# Fitting an antibody to an acidic face of the Mid2 PH domain

An acidic protein surface is an awkward thing to grip. Its carboxylates are comfortable in water, so a binder that covers them has to offer charges or hydrogen bonds in return, while also fitting the nonpolar side chains scattered among them. That is the problem at this site on the PH domain of Mid2, a septin ring organizing protein from Schizosaccharomyces pombe.

The target sequence: TLLCDGYLCQQGGDCPYWRRRYFQLIGSKLVAFQQFSKVRRATIDLSEATHIVDDNHYSDEEELEGYLYFESGFRIIFSNGDYIDFYAETVGEKDEWMSTLRQHLG

The starting antibody Fv: VH: QVQLVQSGAEVKKPGSSVKVSCKASGGNFSYMTISWVRQAPGQGLEWMGGIIVIVGVTNYAQKFQGRVTITADESTSTAYMELSSLRSEDTAVYYCAREARRLPGVLLIWGQGTMVTVSS VL: DIQMTQSPSTLSASVGDRVTITCRASRDIYSNLAWYQQKPGKAPKLLIYLASNLKSGVPSRFSGSGSGTEFTLTISSLQPDDFATYYCQQNHSSTTPTFGGGTKVEIK

Co-folded model of the target and the binder:
């Protein structure tokens, strides 16, 4: 059953650079689709995801020039220490994504 | 502004262990990845291991596997590196460093270093 | 592990010289290479990340180039503050970070 859907920009996983994708959260999988179709482009298995963290709290840290902090950004962290970064178009959309993803972590 | 402050110099005997601390101030420690790098006198840099603090996952260089233990205490914002079964070859300056946020393995913020001398 | 071979190990130069330091990886690391500067008694400082990006505050006389397995650090006109030891370091994903052996740049 579809739990949440929308556009997110992704960096990490199969995306070495920021890429805008349409996602559906289906069970424990975050599925990227080809726009306006049911064709799956990629699947992120969340079974090993352990934390969903807000990107905003990094704003006070010293960081490399050109690092982008997104008010609508979040990070999914996996049990092996890997992570995937996302940002939504709005903070409200980010909050909905984070709330839904957190309820689905096992 | 993030700073990493390490514990003071130590003199140890062969066969003993040393535990070096690395206290973070500024930033959010739980979201840091802390690496440990050592440098023997007159020698190059050698990565030993690291910890992704929020998940507690550690990774160690194979050379040190079995002798090094890296931990973190979120309540005190402090990372630790413990090296056991010390030998004279372990005499070195030990550094902690924080990785850049979007570039794993790139060491952006460094502690001041801790000299560990192993001698009989 | 990916071995990083850095050359030369020692380099004597005069102020104003163009200095080139090379670093070779034992396999393809794409552009996942950083350069550090270290002065005696001090921790290393990051100069360059992703092979060619200068960290904020690093003088423009420093530049990095290369991809794949061969990389260079160039100082276009050596200054007195640049006498130091330089290290390359690969950060290729899913690999143990490894450093080159270092290049000491000494005053001639």
């Amino acid at each position: 059953t579809l739990l949440c859907d929308g556009y997110l920009c992704q960096q990490g996983g199969d995306c070495p650079y920021w890429r805008r994708r349409y996602f559906q959260l289906i069970g424990s999988k975050l599925v990227a689709f080809q726009q306006f179709s049911k064709v799956r482009r990629a699947t992120i298995d969340l079974s090993e995801a352990t934390h969903i963290v807000d990107d905003n709290h990094y704003s006070d840290e010293e960081e490399l020039e050109g690092y982008l902090y997104f008010e609508s950004g979040f990070r999914i962290i996996f049990s092996n220490g890997d992570y995937i970064d996302f940002y939504a178009e709005t903070v409200g959309e980010k909050d909905e994504w984070m709330s839904t993803l957190r309820q689905h972590l096992g | 502004q993030v700073q990493l402050v390490q514990s003071g110099a130590e003199v140890k005997k062969p066969g003993s262990s040393v535990k070096v601390s690395c206290k973070a101030s500024g930033g959010n420690f739980s979201y840091m990845t802390i690496s440990w790098v050592r440098q023997a006198p007159g020698q190059g840099l050698e990565w030993m291991g690291g910890i992704i603090v929020i998940v507690g996952v550690t990774n160690y260089a194979q050379k040190f596997q079995g002798r090094v233990t890296i931990t973190a205490d979120e309540s005190t914002s402090t990372a630790y590196m413990e090296l056991s079964s010390l030998r004279s070859e372990d005499t070195a300056v030990y550094y902690c460093a924080r990785e850049a946020r979007r570039l794993p393995g790139v060491l952006l913020i460094w502690g001041q270093g801790t000299m560990v001398t192993v001698s009989s | 592990d990916i071995q990083m071979t850095q050359s030369p190990s020692t380099l004597s130069a005069s102020v104003g010289d163009r200095v080139t330091i090379t670093c070779r990886a034992s396999r393809d690391i794409y552009s996942n290479l950083a350069w550090y500067q270290q002065k005696p008694g001090k921790a290393p400082k990051l100069l360059i990340y992703l092979a060619s990006n200068l960290k904020s505050g690093v003088p423009s006389r420093f530049s990095g180039s290369g991809s794949g397995t061969e990389f260079t650090l160039t100082i276009s006109s050596l200054q007195p503050d640049d006498f130091a030891t330089y290290y390359c370091q690969q950060n290729h994903s899913s690999t143990t970070p490894t450093f080159g052996g270092g290049t000491k740049v000494e005053i001639k």

Residues are numbered sequentially along each chain, and those marked heavy or light belong to the antibody. Every structure and binding verdict here comes from computation, not measurement. Each step is compared with the working design, the best one so far.

## Step 1: heavy Val57→Phe and Ala100→Val

This variant shows greatly reduced predicted binding. Heavy Val57 in CDR-H2 rests against target Asn80, and heavy Ala100 in CDR-H3 against target Leu64. Both substitutions add bulk, so crowding is plausible, but the variant has no reliable pose in which to check. The starting design stays.

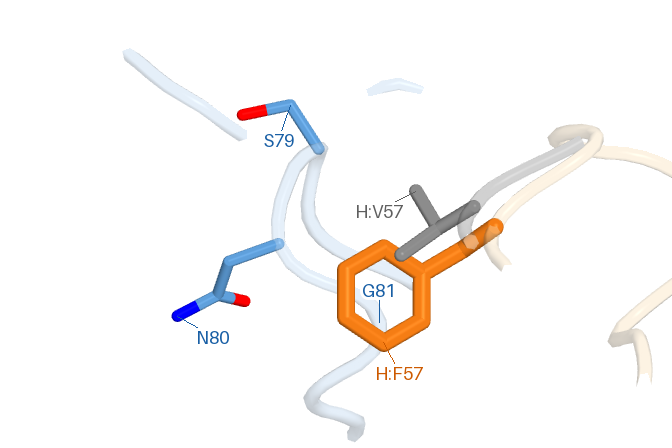
Heavy Val57→Phe beside target Ser79, Asn80 and Gly81, with the old side chain gray, the new one orange and target residues blue. These views use one predicted model apiece and draw its polar contacts as dashes; the text follows the consensus of the predictions, so the two can differ.

## Step 2: heavy Val57→Tyr and Leu108→Tyr

These substitutions render the binder far less potent in the model, and are dropped. Heavy Leu108 in CDR-H3 lies against target Glu63 and Leu64, a natural place for an aliphatic side chain. Either new ring could be too large, though the uncertain docking cannot show which.

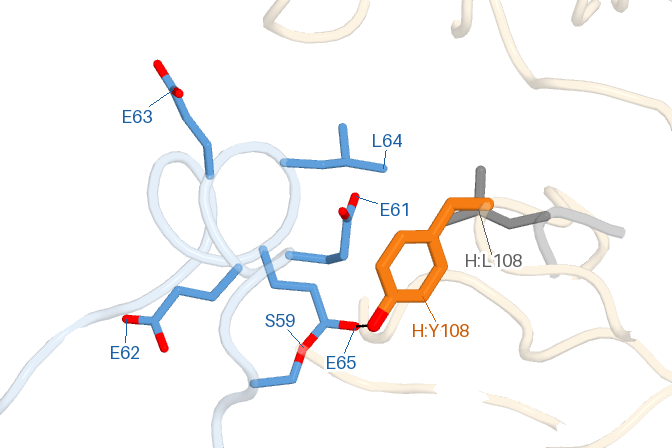
Heavy Leu108→Tyr near target Glu62, Glu63 and Leu64.

## Step 3: heavy Gly27→Asp and Arg101→Leu

Built into the working design, this pair roughly preserves predicted binding. Heavy Arg101 in CDR-H3 forms a salt bridge with target Asp55 and packs against Tyr58, Glu63 and Tyr67. Leucine gives these up, but keeps a backbone hydrogen bond to target Arg75 and packs against it. Heavy Gly27 in CDR-H1 only grazes target Glu61, and aspartate finds no lasting partner.

Why so little cost? Arginine sits close to the like charge of target Arg75, so relieving that repulsion may offset the losses, as may new packing of heavy Ile54 on target Ile77. With no gain, the pair is not kept.

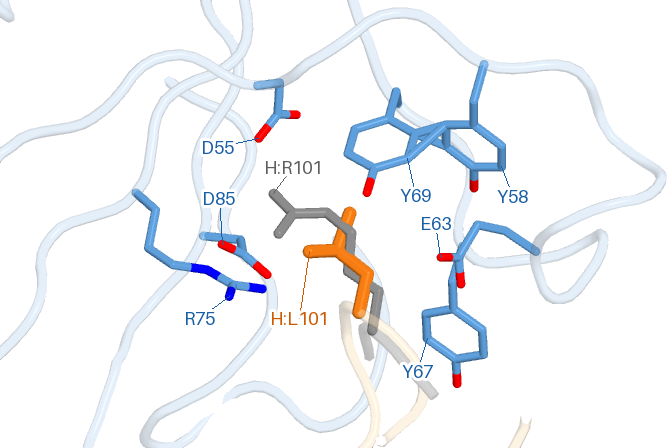
Heavy Arg101→Leu among target Asp55, Tyr58, Glu63, Tyr67 and Arg75.

## Step 4: heavy Val57→Phe and Leu108→His

Predicted binding after this pair is much weaker, and no dependable complex emerges. Histidine puts a polar ring where leucine meets target Leu64. Phenylalanine also appeared in step 1, however, and could account for both results. Neither is retained.

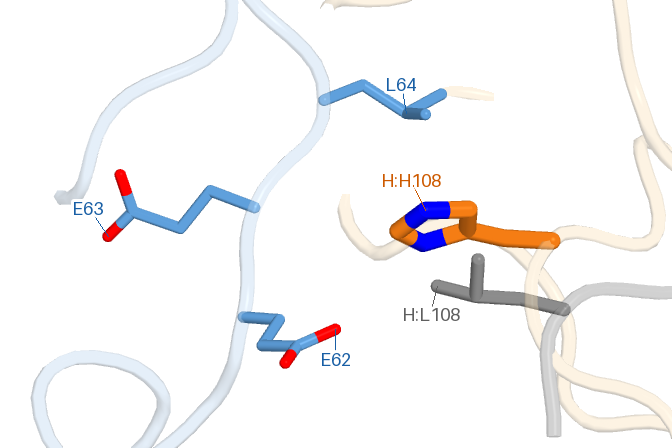
Heavy Leu108→His beside target Glu62, Glu63 and Leu64.

## Step 5: heavy Ile52→Leu and Leu108→Lys

This is probably a far worse binder, by the prediction, and it is set aside. Heavy Ile52 in CDR-H2 packs against target Gly81, where moving a branch may spoil a close fit. Lysine seems suited to the target's glutamates, but may cover Leu64 poorly. The pose is too uncertain to test either idea.

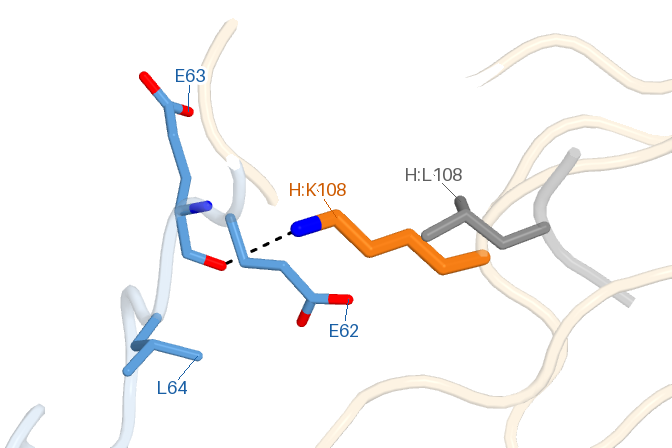
Heavy Leu108→Lys next to target Glu62, Glu63 and Leu64.

## Step 6: heavy Gly27→Pro and Ile109→Val

The variant shows essentially unchanged predicted binding. Proline picks up packing against target Tyr58, while shortening heavy Ile109 in CDR-H3 leaves it just brushing target Glu62. A small gain may cancel a small loss, and the working design stands.

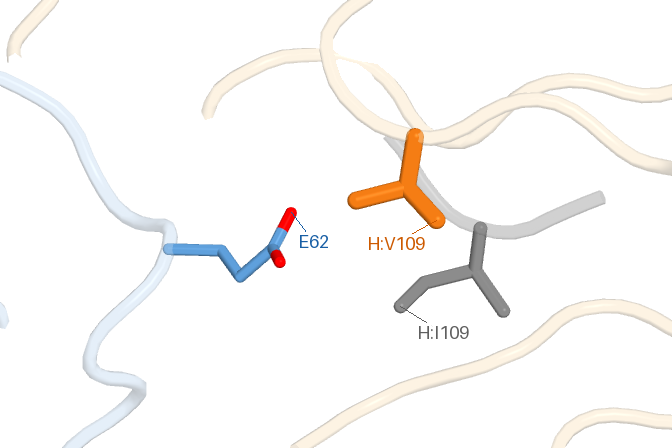
Heavy Ile109→Val beside target Glu62.

## Step 7: heavy Gly27→Tyr and Arg102→Met

Together these make the binder less potent in the model, with no settled pose, and are discarded. Heavy Arg102 in CDR-H3 forms salt bridges with target Asp55 and Asp85, hydrogen-bonds to the Leu68 backbone and packs on Tyr67. Methionine can mimic its greasy stem but not its charged tip. A bulky tyrosine in place of glycine may also contribute.

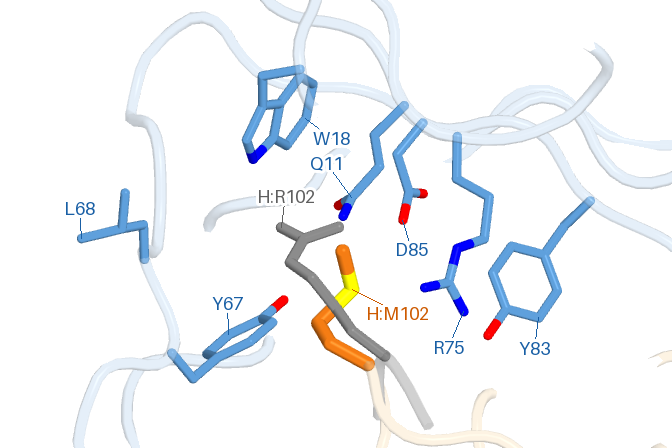
Heavy Arg102→Met laid onto the earlier pose, near target Tyr67, Leu68, Arg75 and Asp85.

## Step 8: heavy Arg102→Leu and light Tyr49→Pro

Introduced into the working design, these sharply loosen modelled binding and are rejected. Leucine cannot pair with the target's aspartates. Light Tyr49, a framework residue, packs on target Leu64 and hydrogen-bonds to the Glu65 backbone; proline removes its ring and may distort the framework. No convincing pose remains to apportion the damage.

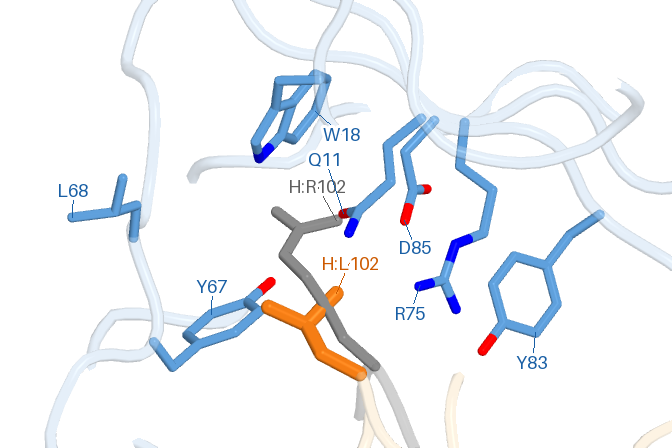
Heavy Arg102→Leu laid onto the earlier pose, near target Tyr67, Leu68 and Asp85.

## Step 9: heavy Arg102→Met and light Ser56→His

Binding is predicted to be weaker, the docking is again unresolved, and the pair is dropped. Light Ser56 in CDR-L2 hardly reaches target Glu65. Methionine has now fared similarly with different partners, which points toward the missing arginine without isolating it.

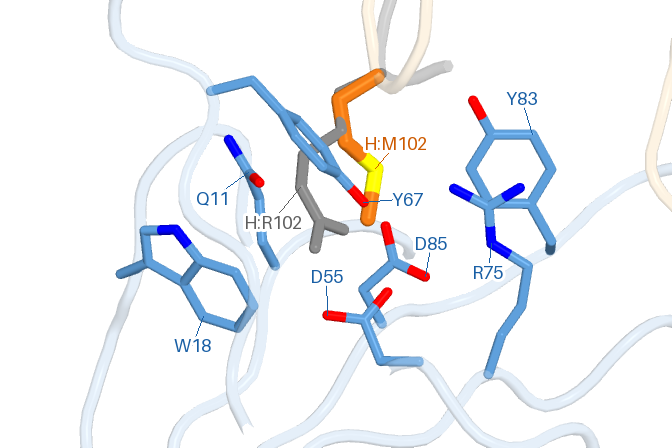
Heavy Arg102→Met laid onto the earlier pose, near target Asp55, Tyr67 and Asp85.

## Step 10: heavy Asn28→Lys and Arg98→His

The model marks this as probably a much worse binder and cannot place it reliably, so it goes no further. Heavy Asn28 in CDR-H1 bonds to target Glu61 through its own backbone. Heavy Arg98, at the base of CDR-H3, forms salt bridges with target Glu61 and Glu63 and bonds to the Glu62 backbone. Histidine, shorter and mostly neutral, is unlikely to replace that.

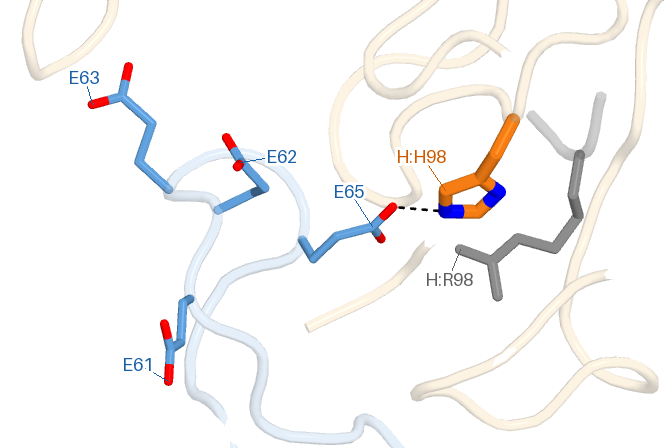
Heavy Arg98→His facing target Glu61, Glu62, Glu63 and Glu65.

## Step 11: heavy Val55→Leu and Arg98→Pro

This variant shows far lower predicted binding and is abandoned. Heavy Val55 in CDR-H2 skims a target patch including His51 and Ile77, where leucine might not fit. Proline removes the charge facing the target's glutamates, arguably the larger insult, but there is no trustworthy pose to confirm it.

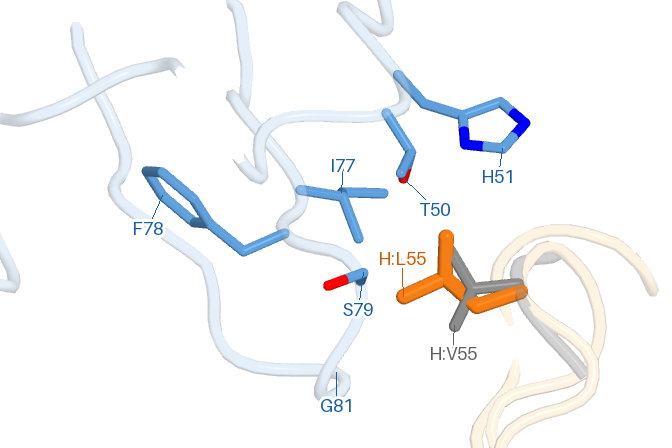
Heavy Val55→Leu laid onto the earlier pose, near target Thr50, His51, Ile77 and Phe78.

## Step 12: heavy Ile52→Gly and light Tyr49→Lys

These render the binder much less potent in the model, with its placement uncertain. Glycine removes the side chain resting on target Gly81, and lysine replaces the ring covering target Leu64. Lost packing at either place could be responsible. The starting design remains.

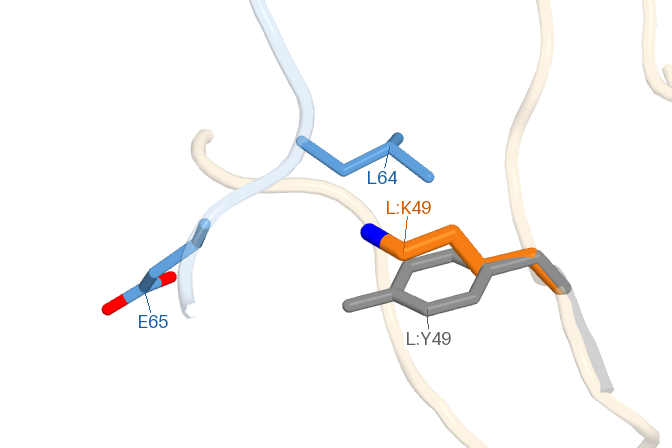
Light Tyr49→Lys laid onto the earlier pose, beside target Leu64 and Glu65.

## Step 13: heavy Val55→Ser and light Asn32→Tyr

Engineered into the working design, this pair greatly tightens predicted binding. Light Asn32 in CDR-L1 has no stable partner, whereas tyrosine reaches a target loop, packing on Pro16 and hydrogen-bonding to the backbones of Gly13 and Cys15. A ring tipped with a hydroxyl suits a proline flanked by exposed backbone.

Serine packs on target His51, and its smaller size may let CDR-H2 settle closer: heavy Ile52 and Val57 now reach target Ile77. Heavy Gln1 and Leu103 lose contacts. The credit cannot be divided, and both substitutions enter the working design.

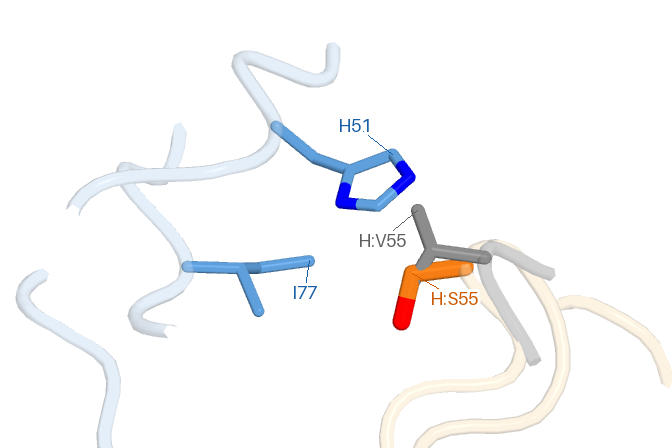
Heavy Val55→Ser beside target His51 and Ile77, with the old binder laid onto the new pose.

## Step 14: heavy Arg101→Ser and light Tyr30→Arg

Expected binding is much weaker, with no credible pose, so neither is adopted. Serine forfeits the salt bridge to target Asp55, and light Tyr30 in CDR-L1 loses the ring that packs on target Asp14. Since leucine was tolerated at heavy 101 earlier, lost charge alone is an unconvincing explanation. Lost bulk at that position, or the light substitution, may matter more.

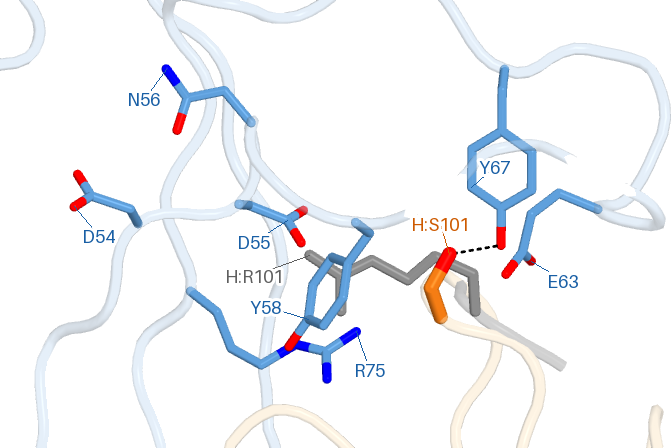
Heavy Arg101→Ser among target Asp55, Glu63, Tyr67 and Arg75.

## Step 15: heavy Tyr31→Met and Arg102→Lys

This is probably a far poorer binder, according to the model, which cannot dock it with confidence. Heavy Tyr31 in CDR-H1 packs on target Asn56, and heavy Arg102 now also lies against target Gln11 and Trp18. Lysine keeps the charge but lacks the broad guanidinium group that spans both aspartates. That, or the lost tyrosine, could explain the drop. Both are discarded.

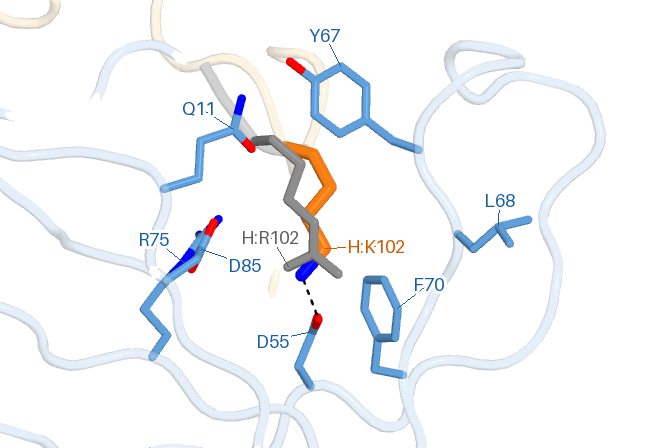
Heavy Arg102→Lys near target Gln11, Asp55, Tyr67 and Asp85.

## Step 16: light Tyr30→His and Tyr49→Ala

The variant shows severely reduced predicted binding and is not kept. Histidine shrinks the ring against target Asp14, while alanine removes the one against target Leu64. Losing nonpolar cover is a reasonable guess, though no firm pose supports it.

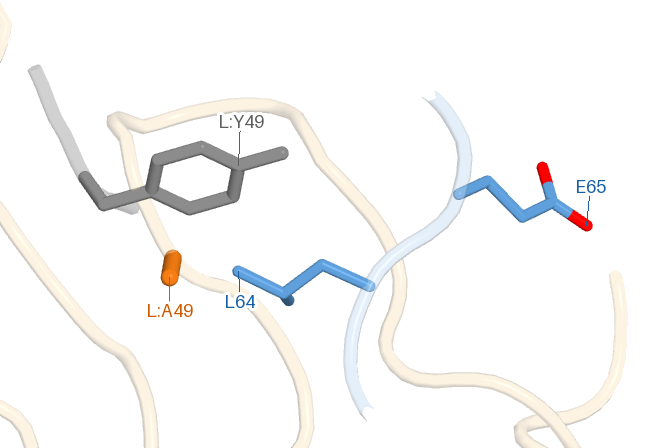
Light Tyr49→Ala beside target Leu64 and Glu65.

## Step 17: heavy Gly27→Phe and Asn28→Glu

These leave the binder far less potent in the model, without a clear pose, and are dropped. Both positions lie by target Tyr58, which heavy Asn28 now packs against. Glutamate brings negative charge toward target Asp60 and Glu61, and phenylalanine may be too bulky where aspartate and proline were tolerated.

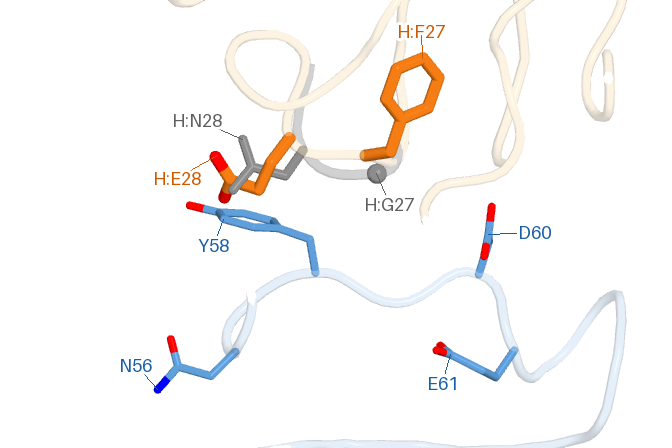
Heavy Gly27→Phe and Asn28→Glu near target Asn56, Tyr58, Asp60 and Glu61.

## Step 18: heavy Thr33→Ile and Pro104→Arg

Added to the working design, these tighten predicted binding. Heavy Thr33 in CDR-H1 makes no consistent contact, but the more hydrophobic isoleucine packs on target Tyr83. In CDR-H3, arginine keeps proline's packing on Tyr83 and hydrogen-bonds to the target Gly81 backbone. Its own backbone, now with an NH that proline lacks, bonds to Tyr83.

Heavy Tyr31 and Ile54 also gain contacts, while heavy Asn59, light Asn53 and light Ser94 lose hydrogen bonds. Better engagement around Tyr83 may outweigh those losses, and both substitutions are kept.

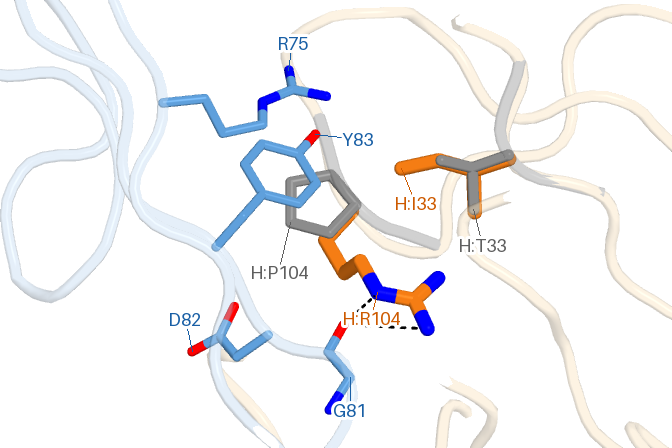
Heavy Thr33→Ile and Pro104→Arg around target Arg75, Gly81, Asp82 and Tyr83.

## The final design

The best design carries heavy Thr33→Ile, Val55→Ser and Pro104→Arg with light Asn32→Tyr. It has a confidently modelled interface and is predicted to bind far better than the start.

Its sequence: VH: QVQLVQSGAEVKKPGSSVKVSCKASGGNFSYMIISWVRQAPGQGLEWMGGIIVISGVTNYAQKFQGRVTITADESTSTAYMELSSLRSEDTAVYYCAREARRLRGVLLIWGQGTMVTVSS VL: DIQMTQSPSTLSASVGDRVTITCRASRDIYSYLAWYQQKPGKAPKLLIYLASNLKSGVPSRFSGSGSGTEFTLTISSLQPDDFATYYCQQNHSSTTPTFGGGTKVEIK

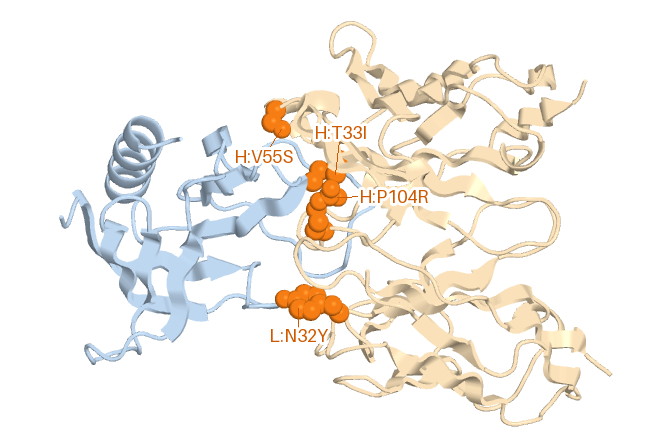
The final complex, with the target pale blue, the binder pale orange and side chains that differ from the start as orange spheres.

## What this target wants

Every substitution was tested in a pair, so these preferences are inferences. For the acidic patches, the predictions favor arginine at heavy 98, facing target Asp60 and Glu63 in the final model, and at heavy 102, between target Asp55 and Asp85. Heavy 101, near target Arg75, appears able to trade its charge for leucine.

Elsewhere they favor close packing: heavy Ala100, Leu108 and light Tyr49 around target Leu64, and heavy Ile52, Val57 and a small Ser55 near target Ile77. The gains come with side chains that combine packing and backbone hydrogen bonds, namely light Tyr32 by target Pro16 and heavy Arg104, alongside Ile33, by target Tyr83.

The predictions argue against aromatic rings at heavy 27, 57 and 108, against giving up light Tyr30 or Tyr49, and against assuming that any positive charge will do on an acidic surface.